Designing a minibinder for an archaeal AsnC/Lrp ligand-binding domain

The target was an archaeal protein with the ligand-binding domain of an AsnC/Lrp transcription regulator. Its site was a sheet of strands and adjoining loops, with hydrophobic side chains bordered by charged ones.

Target sequence: MAEAYVLINCDLGTEDGVIKELKSISGVSEVKGVFGVYDVIAKVNAPSESDIKKVIAKIRSMSSIKSSLTMMVIEGQGD

Starting binder, 88 residues: SPNSPKSPYFQKKLKELQKKARKAMKKAKNLEKKEKEKVAKELKKEFQKFLKENGFSDEQKRIIHGLLAVSAILIMEIKVHNLKPVIQ

Predicted complex (target, then binder):
């Protein structure tokens, strides 16, 4: 299983709707609102990295999302 | 461009922060919740100092804040992982 976190900024006043829509997307396992630089954080799980990218594309297609950053969870990166 | 998230300078600094985050996750692994919160708070202070000491662009700062936010989550979830921002 591959895992990622998607950090999201959304249009003012749309946070609750964005959270609800994110929870309906297959592969999105957790969604919560946050305070600070980002508005919403979504945890994504999928069988492969390419499947993660498909889920991210669905997330990015949402009209109320202004921007997003994907943080991939990687084992043994070797720095 | 030194303001690019792909710049060698920024990538070197990002690697330093990734190492600090991983060390914090390892430190917190077997601690109780209150002590994990303390480790996460200490990491936040290190990141904030790093941001203050360097003239990063807004895009670079957002990546650093993202790394900190997810690292804090993993500290509380008893996970030790490397985190890699996807830079476009």
């Amino acid at each position: 299983m591959a895992e990622a976190y998607v950090l999201i900024n959304c249009d003012l006043g749309t946070e609750d709707g964005v959270i609800k829509e994110l929870k309906s997307i297959s592969g999105v396992s957790e969604v919560k609102g946050v305070f600070g630089v980002y508005d919403v954080i979504a945890k994504v799980n999928a069988p492969s990295e390419s499947d993660i990218k498909k889920v991210i594309a669905k997330i990015r297609s949402m009209s109320s999302i202004k921007s997003s950053l994907t943080m991939m969870v990687i084992e043994g990166q070797g720095d | 461009s030194p303001n690019s998230p792909k710049s060698p300078y920024f990538q070197k600094k990002l690697k330093e922060l990734q190492k600090k985050a991983r060390k914090a996750m390892k430190k917190a692994k077997n601690l109780e919740k209150k002590e994990k919160e303390k480790v996460a708070k200490e990491l936040k202070k290190e990141f904030q100092k790093f941001l203050k000491e360097n003239g990063f662009s807004d895009e670079q700062k957002r990546i650093i804040h993202g790394l900190l936010a997810v690292s804090a989550i993993l500290i509380m979830e008893i996970k030790v992982h490397n985190l890699k921002p996807v830079i476009q």

All structures and binding outcomes here were computational predictions, not experimental measurements. The binder laid its third helix across the target's Tyr5, Leu7 and Met71, and paired a short strand with the target's backbone from Thr70 to Ile74. Each variant was compared with the template, meaning the best design so far. Mutations always refer to the binder.

1. Q18W changed a first-helix glutamine with no steady target contact, and H65Q a third-helix histidine resting on the target's Val37. The variant ranked far worse. Gln65 still met Val37 and Trp18 found no partner, but the binder's Leu67 and Leu83 both left the target's Met71. Losing that hydrophobic packing may have mattered.

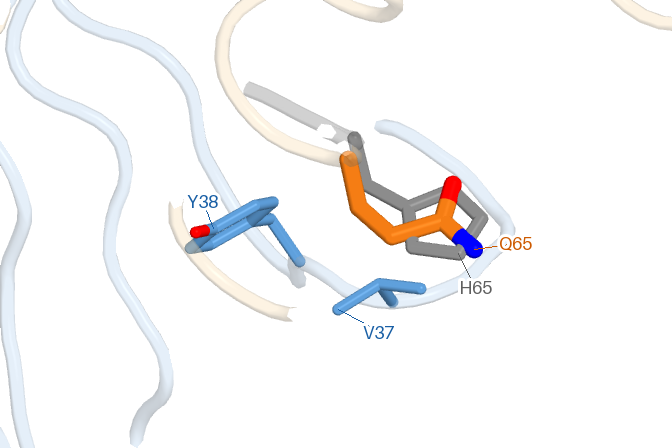
H65Q near target Val37 and Tyr38, with the old side chain gray, the new one orange and target residues blue. Only one of the repeated predictions is pictured each time, with dashes for its possible hydrogen bonds; some don't hold up in repeat predictions, and the text doesn't count them.

2. R22Y replaced a first-helix arginine lacking a steady partner, and H81K a loop histidine against the target's Val73. The calculation favored the pair, which became the template. Tyr22 brushed the target's Gly76 and Gly78, Lys81 stayed on Val73, and the binder's Lys79 lost its salt bridge to the target's Glu3. These contacts did not explain the gain.

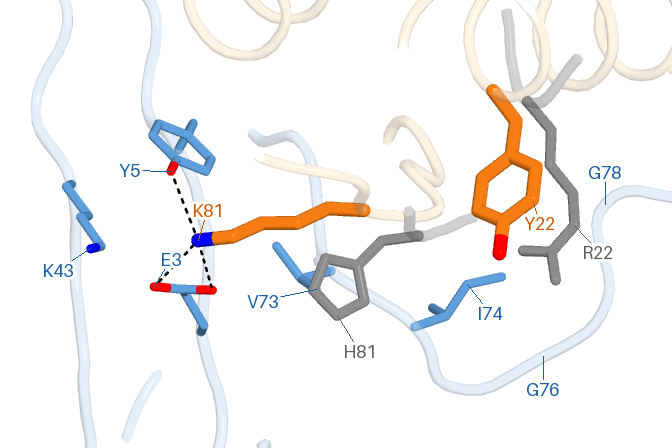
H81K and R22Y with target Glu3, Val73, Gly76 and Gly78.

3. L67E altered the helix leucine on the target's Met71, while V86I enlarged a valine that touched the target's Thr70 and Met72 and hydrogen-bonded to Thr70's backbone. By the model, this variant was far less likely to bind. No reliable pose emerged. A carboxylate beside methionine was the more obvious suspect, since burying charge is costly.

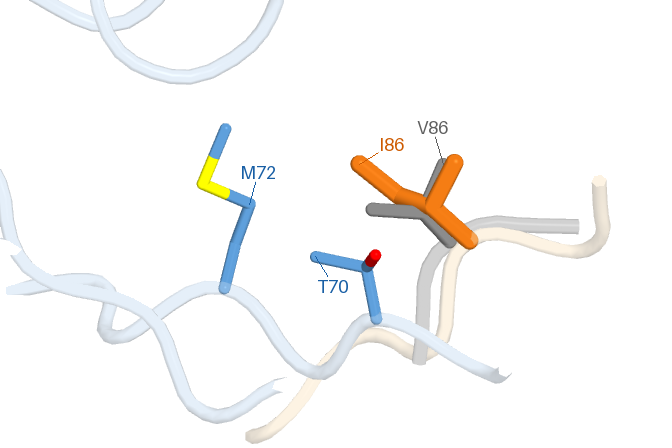
V86I beside target Thr70 and Met72.

4. L67A shortened that same leucine, and A69Y enlarged a helix alanine that grazed the target's Leu7 and Ile41. The result was expected to be a much weaker binder. Tyr69 packed against the target's Leu7, Val34 and Ile41, and the Lys79 bridge to target Glu3 returned, but Ala67 hardly reached Met71. The extra contacts apparently could not replace the leucine, or the ring itself fitted poorly.

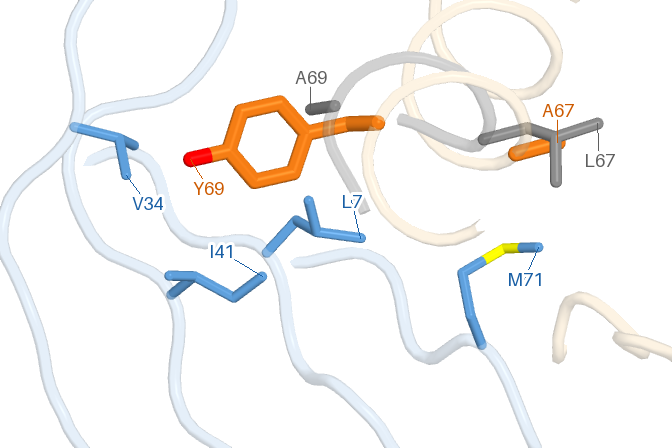
A69Y and L67A with target Leu7, Val34, Ile41 and Met71.

5. L67A again trimmed the side chain on the target's Met71, and K81H restored histidine against the target's Val73. This ranked far worse, and the model could not place the binder confidently. All three variants replacing Leu67 had fallen sharply, suggesting a need for hydrophobic bulk, though each carried a second mutation.

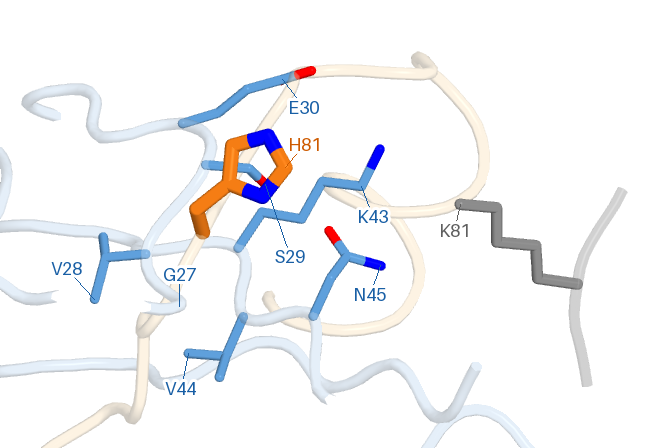
K81H overlaid on the template's pose, near target Glu30, Lys43 and Asn45.

6. K79R changed a loop lysine near the target's like-charged Lys43, and K81I the lysine on the target's Val73. The calculation disfavored them. Arg79 bonded to the target's Glu3 and Tyr5, Ile81 kept Val73, and the binder's Ile63 reached target Leu69. However, the binder's Leu67 slipped off Met71, which may have outweighed these additions.

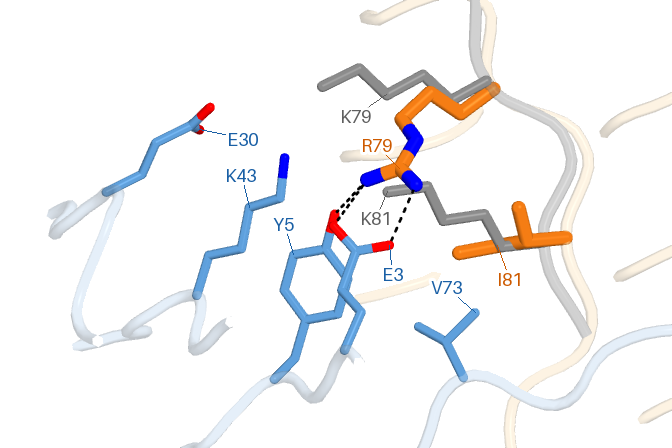
K81I and K79R with target Glu3, Tyr5, Lys43 and Val73.

7. R62M replaced a helix arginine that hydrogen-bonded to the target's Asn9 and Ser67 and lay against its Val37 and Tyr38. V86I again enlarged the valine on the target's Thr70 and Met72. The variant was expected to be a weaker binder. Ile86 kept the valine's contacts, and Met62 kept the packing and a backbone bond to Tyr38. The bonds to Asn9 and Ser67, which methionine's side chain cannot donate, were probably the costly loss.

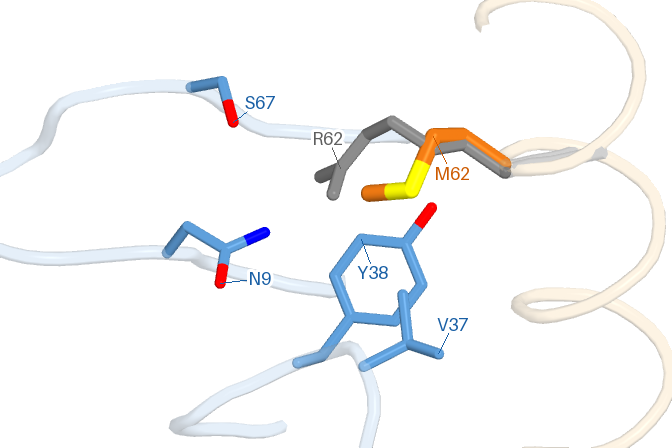
R62M with target Asn9, Val37, Tyr38 and Ser67.

8. I73Y changed a helix residue on the target's Ile41, N82A a strand residue paired with the target's Ile74, and Q88N the last residue, which skimmed the target's Arg60. The trio ranked better and was carried forward. Tyr73 packed against the target's Tyr5, Lys32 and Ile41 and hydrogen-bonded to its Glu30, which also gained a salt bridge from the binder's Lys79. Ala82 kept the pairing, and Asn88 had no lasting contact. A ring with a polar tip plausibly suited this border between hydrophobic and charged surface, though it was not tested alone.

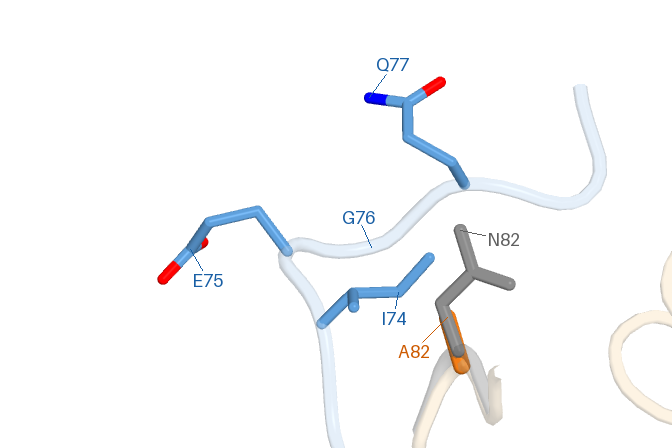
N82A beside target Ile74, Glu75, Gly76 and Gln77.

9. H65Q revisited the histidine on the target's Val37, now with I78G at a loop position without steady contact. The model rated this variant more likely to bind, making it the template. Gln65 kept Val37 and Gly78 stayed free. The binder's Lys81 gained packing and a hydrogen bond with target Tyr5, while its Tyr22 left target Gly76. Glycine may have let the loop settle differently. In hindsight, Q18W looked the likelier problem in variant 1, although the templates differed.

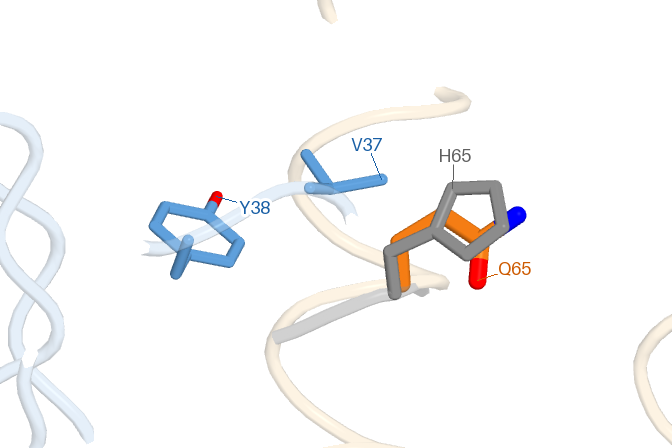
H65Q next to target Val37 and Tyr38.

10. I63V shortened a helix residue grazing the target's Tyr38, Leu69 and Met71. V70I enlarged one on the target's Tyr5, Leu7 and Met71, and L83V shortened a strand residue on that methionine. The ranking was about the same, so the template stayed. Val63 remained marginal, Ile70 traded Met71 for target Ile41, and Val83 added target Val73. These similar hydrophobic side chains seemed to redistribute the packing without improving it.

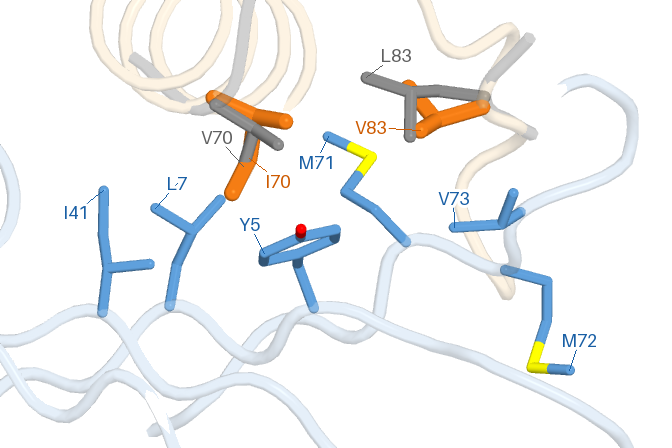
V70I and L83V with target Tyr5, Leu7, Ile41, Met71 and Val73.

11. Q65L changed the glutamine on the target's Val37, and K79E reversed the charge that bridged to the target's Glu30 near Lys43. Predicted binding hardly moved. Leu65 still touched Val37, while Glu79 had no steady partner. Relief from repulsion by Lys43 may have offset the lost bridge.

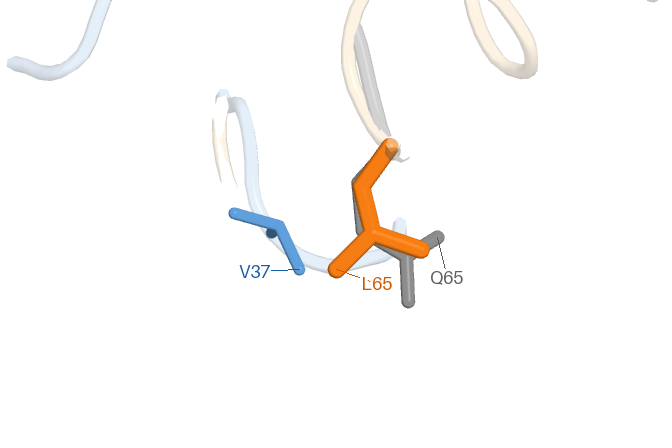
Q65L against target Val37.

12. K79M removed that same bridging charge, and A82F enlarged the alanine paired with the target's Ile74. The calculation had no clear preference. Met79 only grazed target Tyr5, while Phe82 kept the pairing and spread onto the target's Gln77 and Gly78. Position 82 appeared to contribute mostly through its backbone.

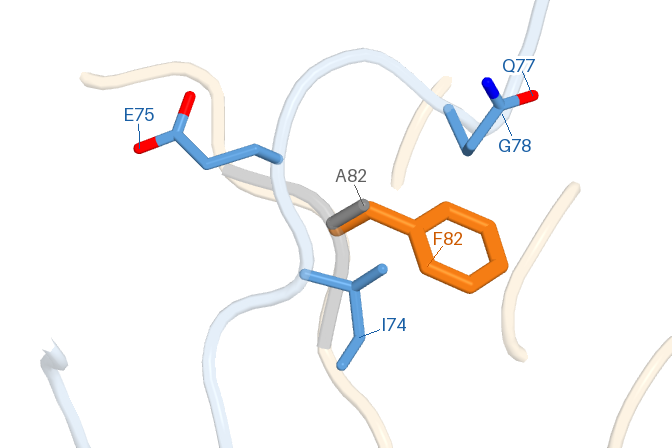
A82F with target Ile74, Gln77 and Gly78.

13. G66A changed a helix glycine skimming the target's Leu7, Tyr38, Leu69 and Met71, and V80Q a loop valine just reaching the target's Gln77. K84V changed a strand lysine bonded to the target's Met72 backbone and resting on its Ile74. The variant ranked about level with the template. Ala66 packed against Leu7, Tyr38 and Leu69, Gln80 brushed target Gly78, and Val84 preserved the lysine's contacts. There was apparently room for a methyl at 66, without evident benefit.

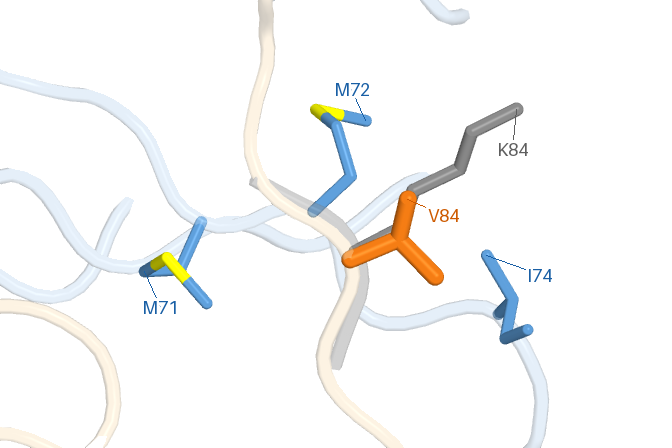
K84V beside target Met71, Met72 and Ile74.

14. L74K put a charge in place of the helix leucine on the target's Tyr5, and K79R changed the lysine bridged to the target's Glu30. By the model, binding became less likely. Lys74 kept Tyr5 and bridged to target Glu3, but Arg79 had no steady contact. The binder's Lys81 lost its bonds to Glu3 and Tyr5, turning to target Glu75, and the binder's Glu77 bridged to target Lys43 while nearing the like-charged Glu3. Lys74 may have displaced a better-placed lysine.

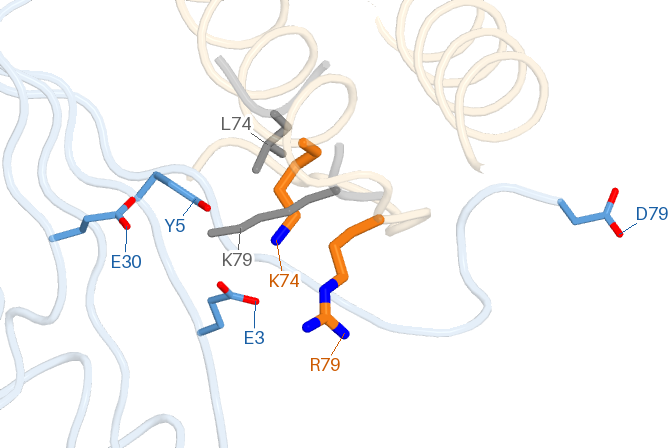
K79R and L74K with target Glu3, Tyr5, Glu30 and Asp79.

15. K81R changed the lysine touching the target's Glu3, Tyr5 and Val73, and V86S the valine on the target's Thr70 and Met72. Expected binding strength was essentially unchanged. Arg81 kept Glu3 and Val73, exchanging Tyr5 for the target's Asp79 and Gln77 backbone. Ser86 lost Met72 but held the backbone bond to Thr70. Either basic residue seemed to suit this acidic patch.

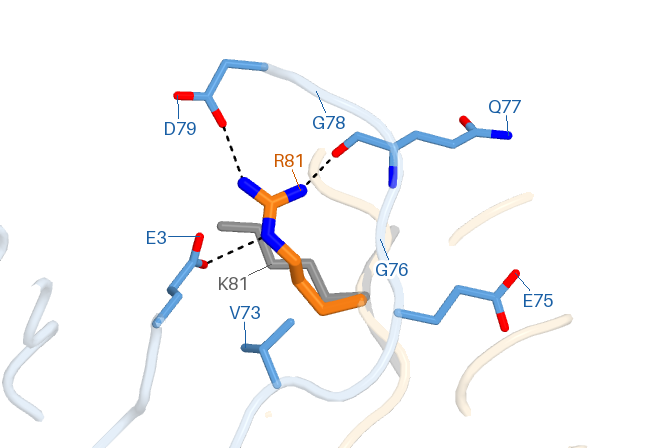
K81R with target Glu3, Val73, Gln77 and Asp79.

16. A82K and K84R changed the strand residues paired with the target's Ile74 and Met72, respectively. They were neither favored nor disfavored. Both kept their backbone bonds, and Lys82 bridged to target Glu75 and Arg84 to target Glu49. Such bridges may add little where water competes for the charges.

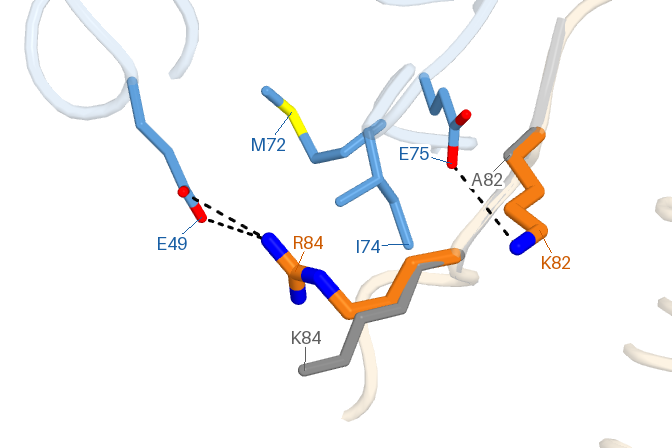
K84R and A82K with target Glu49, Met72, Ile74 and Glu75.

17. Q65E made the residue on the target's Val37 acidic, and K79R again replaced the lysine bridged to the target's Glu30. The variant ranked much like the template. Glu65 stayed on Val37, and Arg79 kept the bridge and added a hydrogen bond to target Tyr5, while the binder's Lys81 stopped packing on that ring. The changes may have cancelled out.

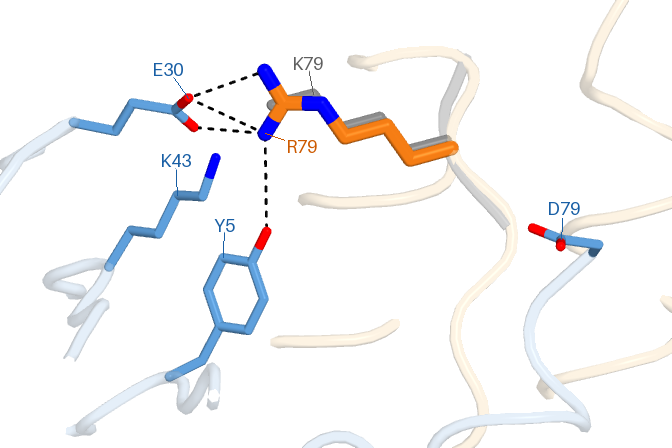
K79R with target Tyr5, Glu30, Lys43 and Asp79.

The best design was variant 9, carrying R22Y, H65Q, I73Y, I78G, H81K, N82A and Q88N. It ranked far better than the start, with a confidently predicted interface.

Final sequence: SPNSPKSPYFQKKLKELQKKAYKAMKKAKNLEKKEKEKVAKELKKEFQKFLKENGFSDEQKRIIQGLLAVSAYLIMEGKVKALKPVIN

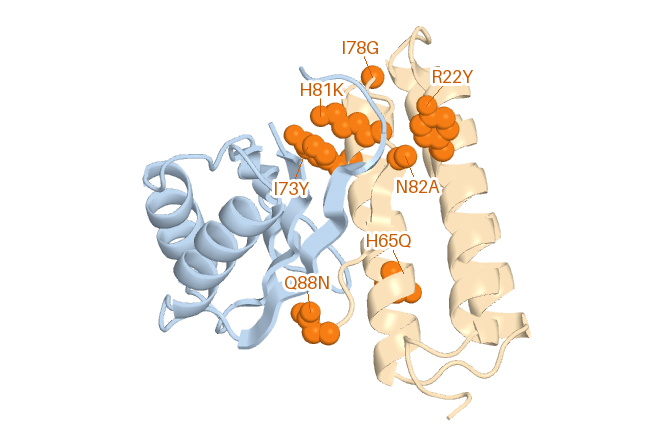
The final complex, with the target pale blue, the binder pale orange and side chains differing from the start as orange spheres.

Against this target, the predictions favored hydrophobic binder residues at 70, 74 and 83 covering the target's Tyr5, Leu7 and Met71. They also favored keeping Leu67, although it made no steady contact in the final model. Around that core, the preferred designs had Arg62 hydrogen-bonding to target Asn9, Tyr73 reaching from target Ile41 to Glu30, a basic residue at 81 near target Glu3, and glycine at 78. Backbone bonds from binder positions 82, 84 and 86 to the target's Ile74, Met72 and Thr70 persisted through varied side chains, and positions 65 and 79 also looked tolerant. Since mutations always came in groups, single-position preferences remained inferences. The calculations argued against shrinking or charging position 67, removing the hydrogen-bond donor at 62, placing lysine at 74, or counting on extra peripheral salt bridges.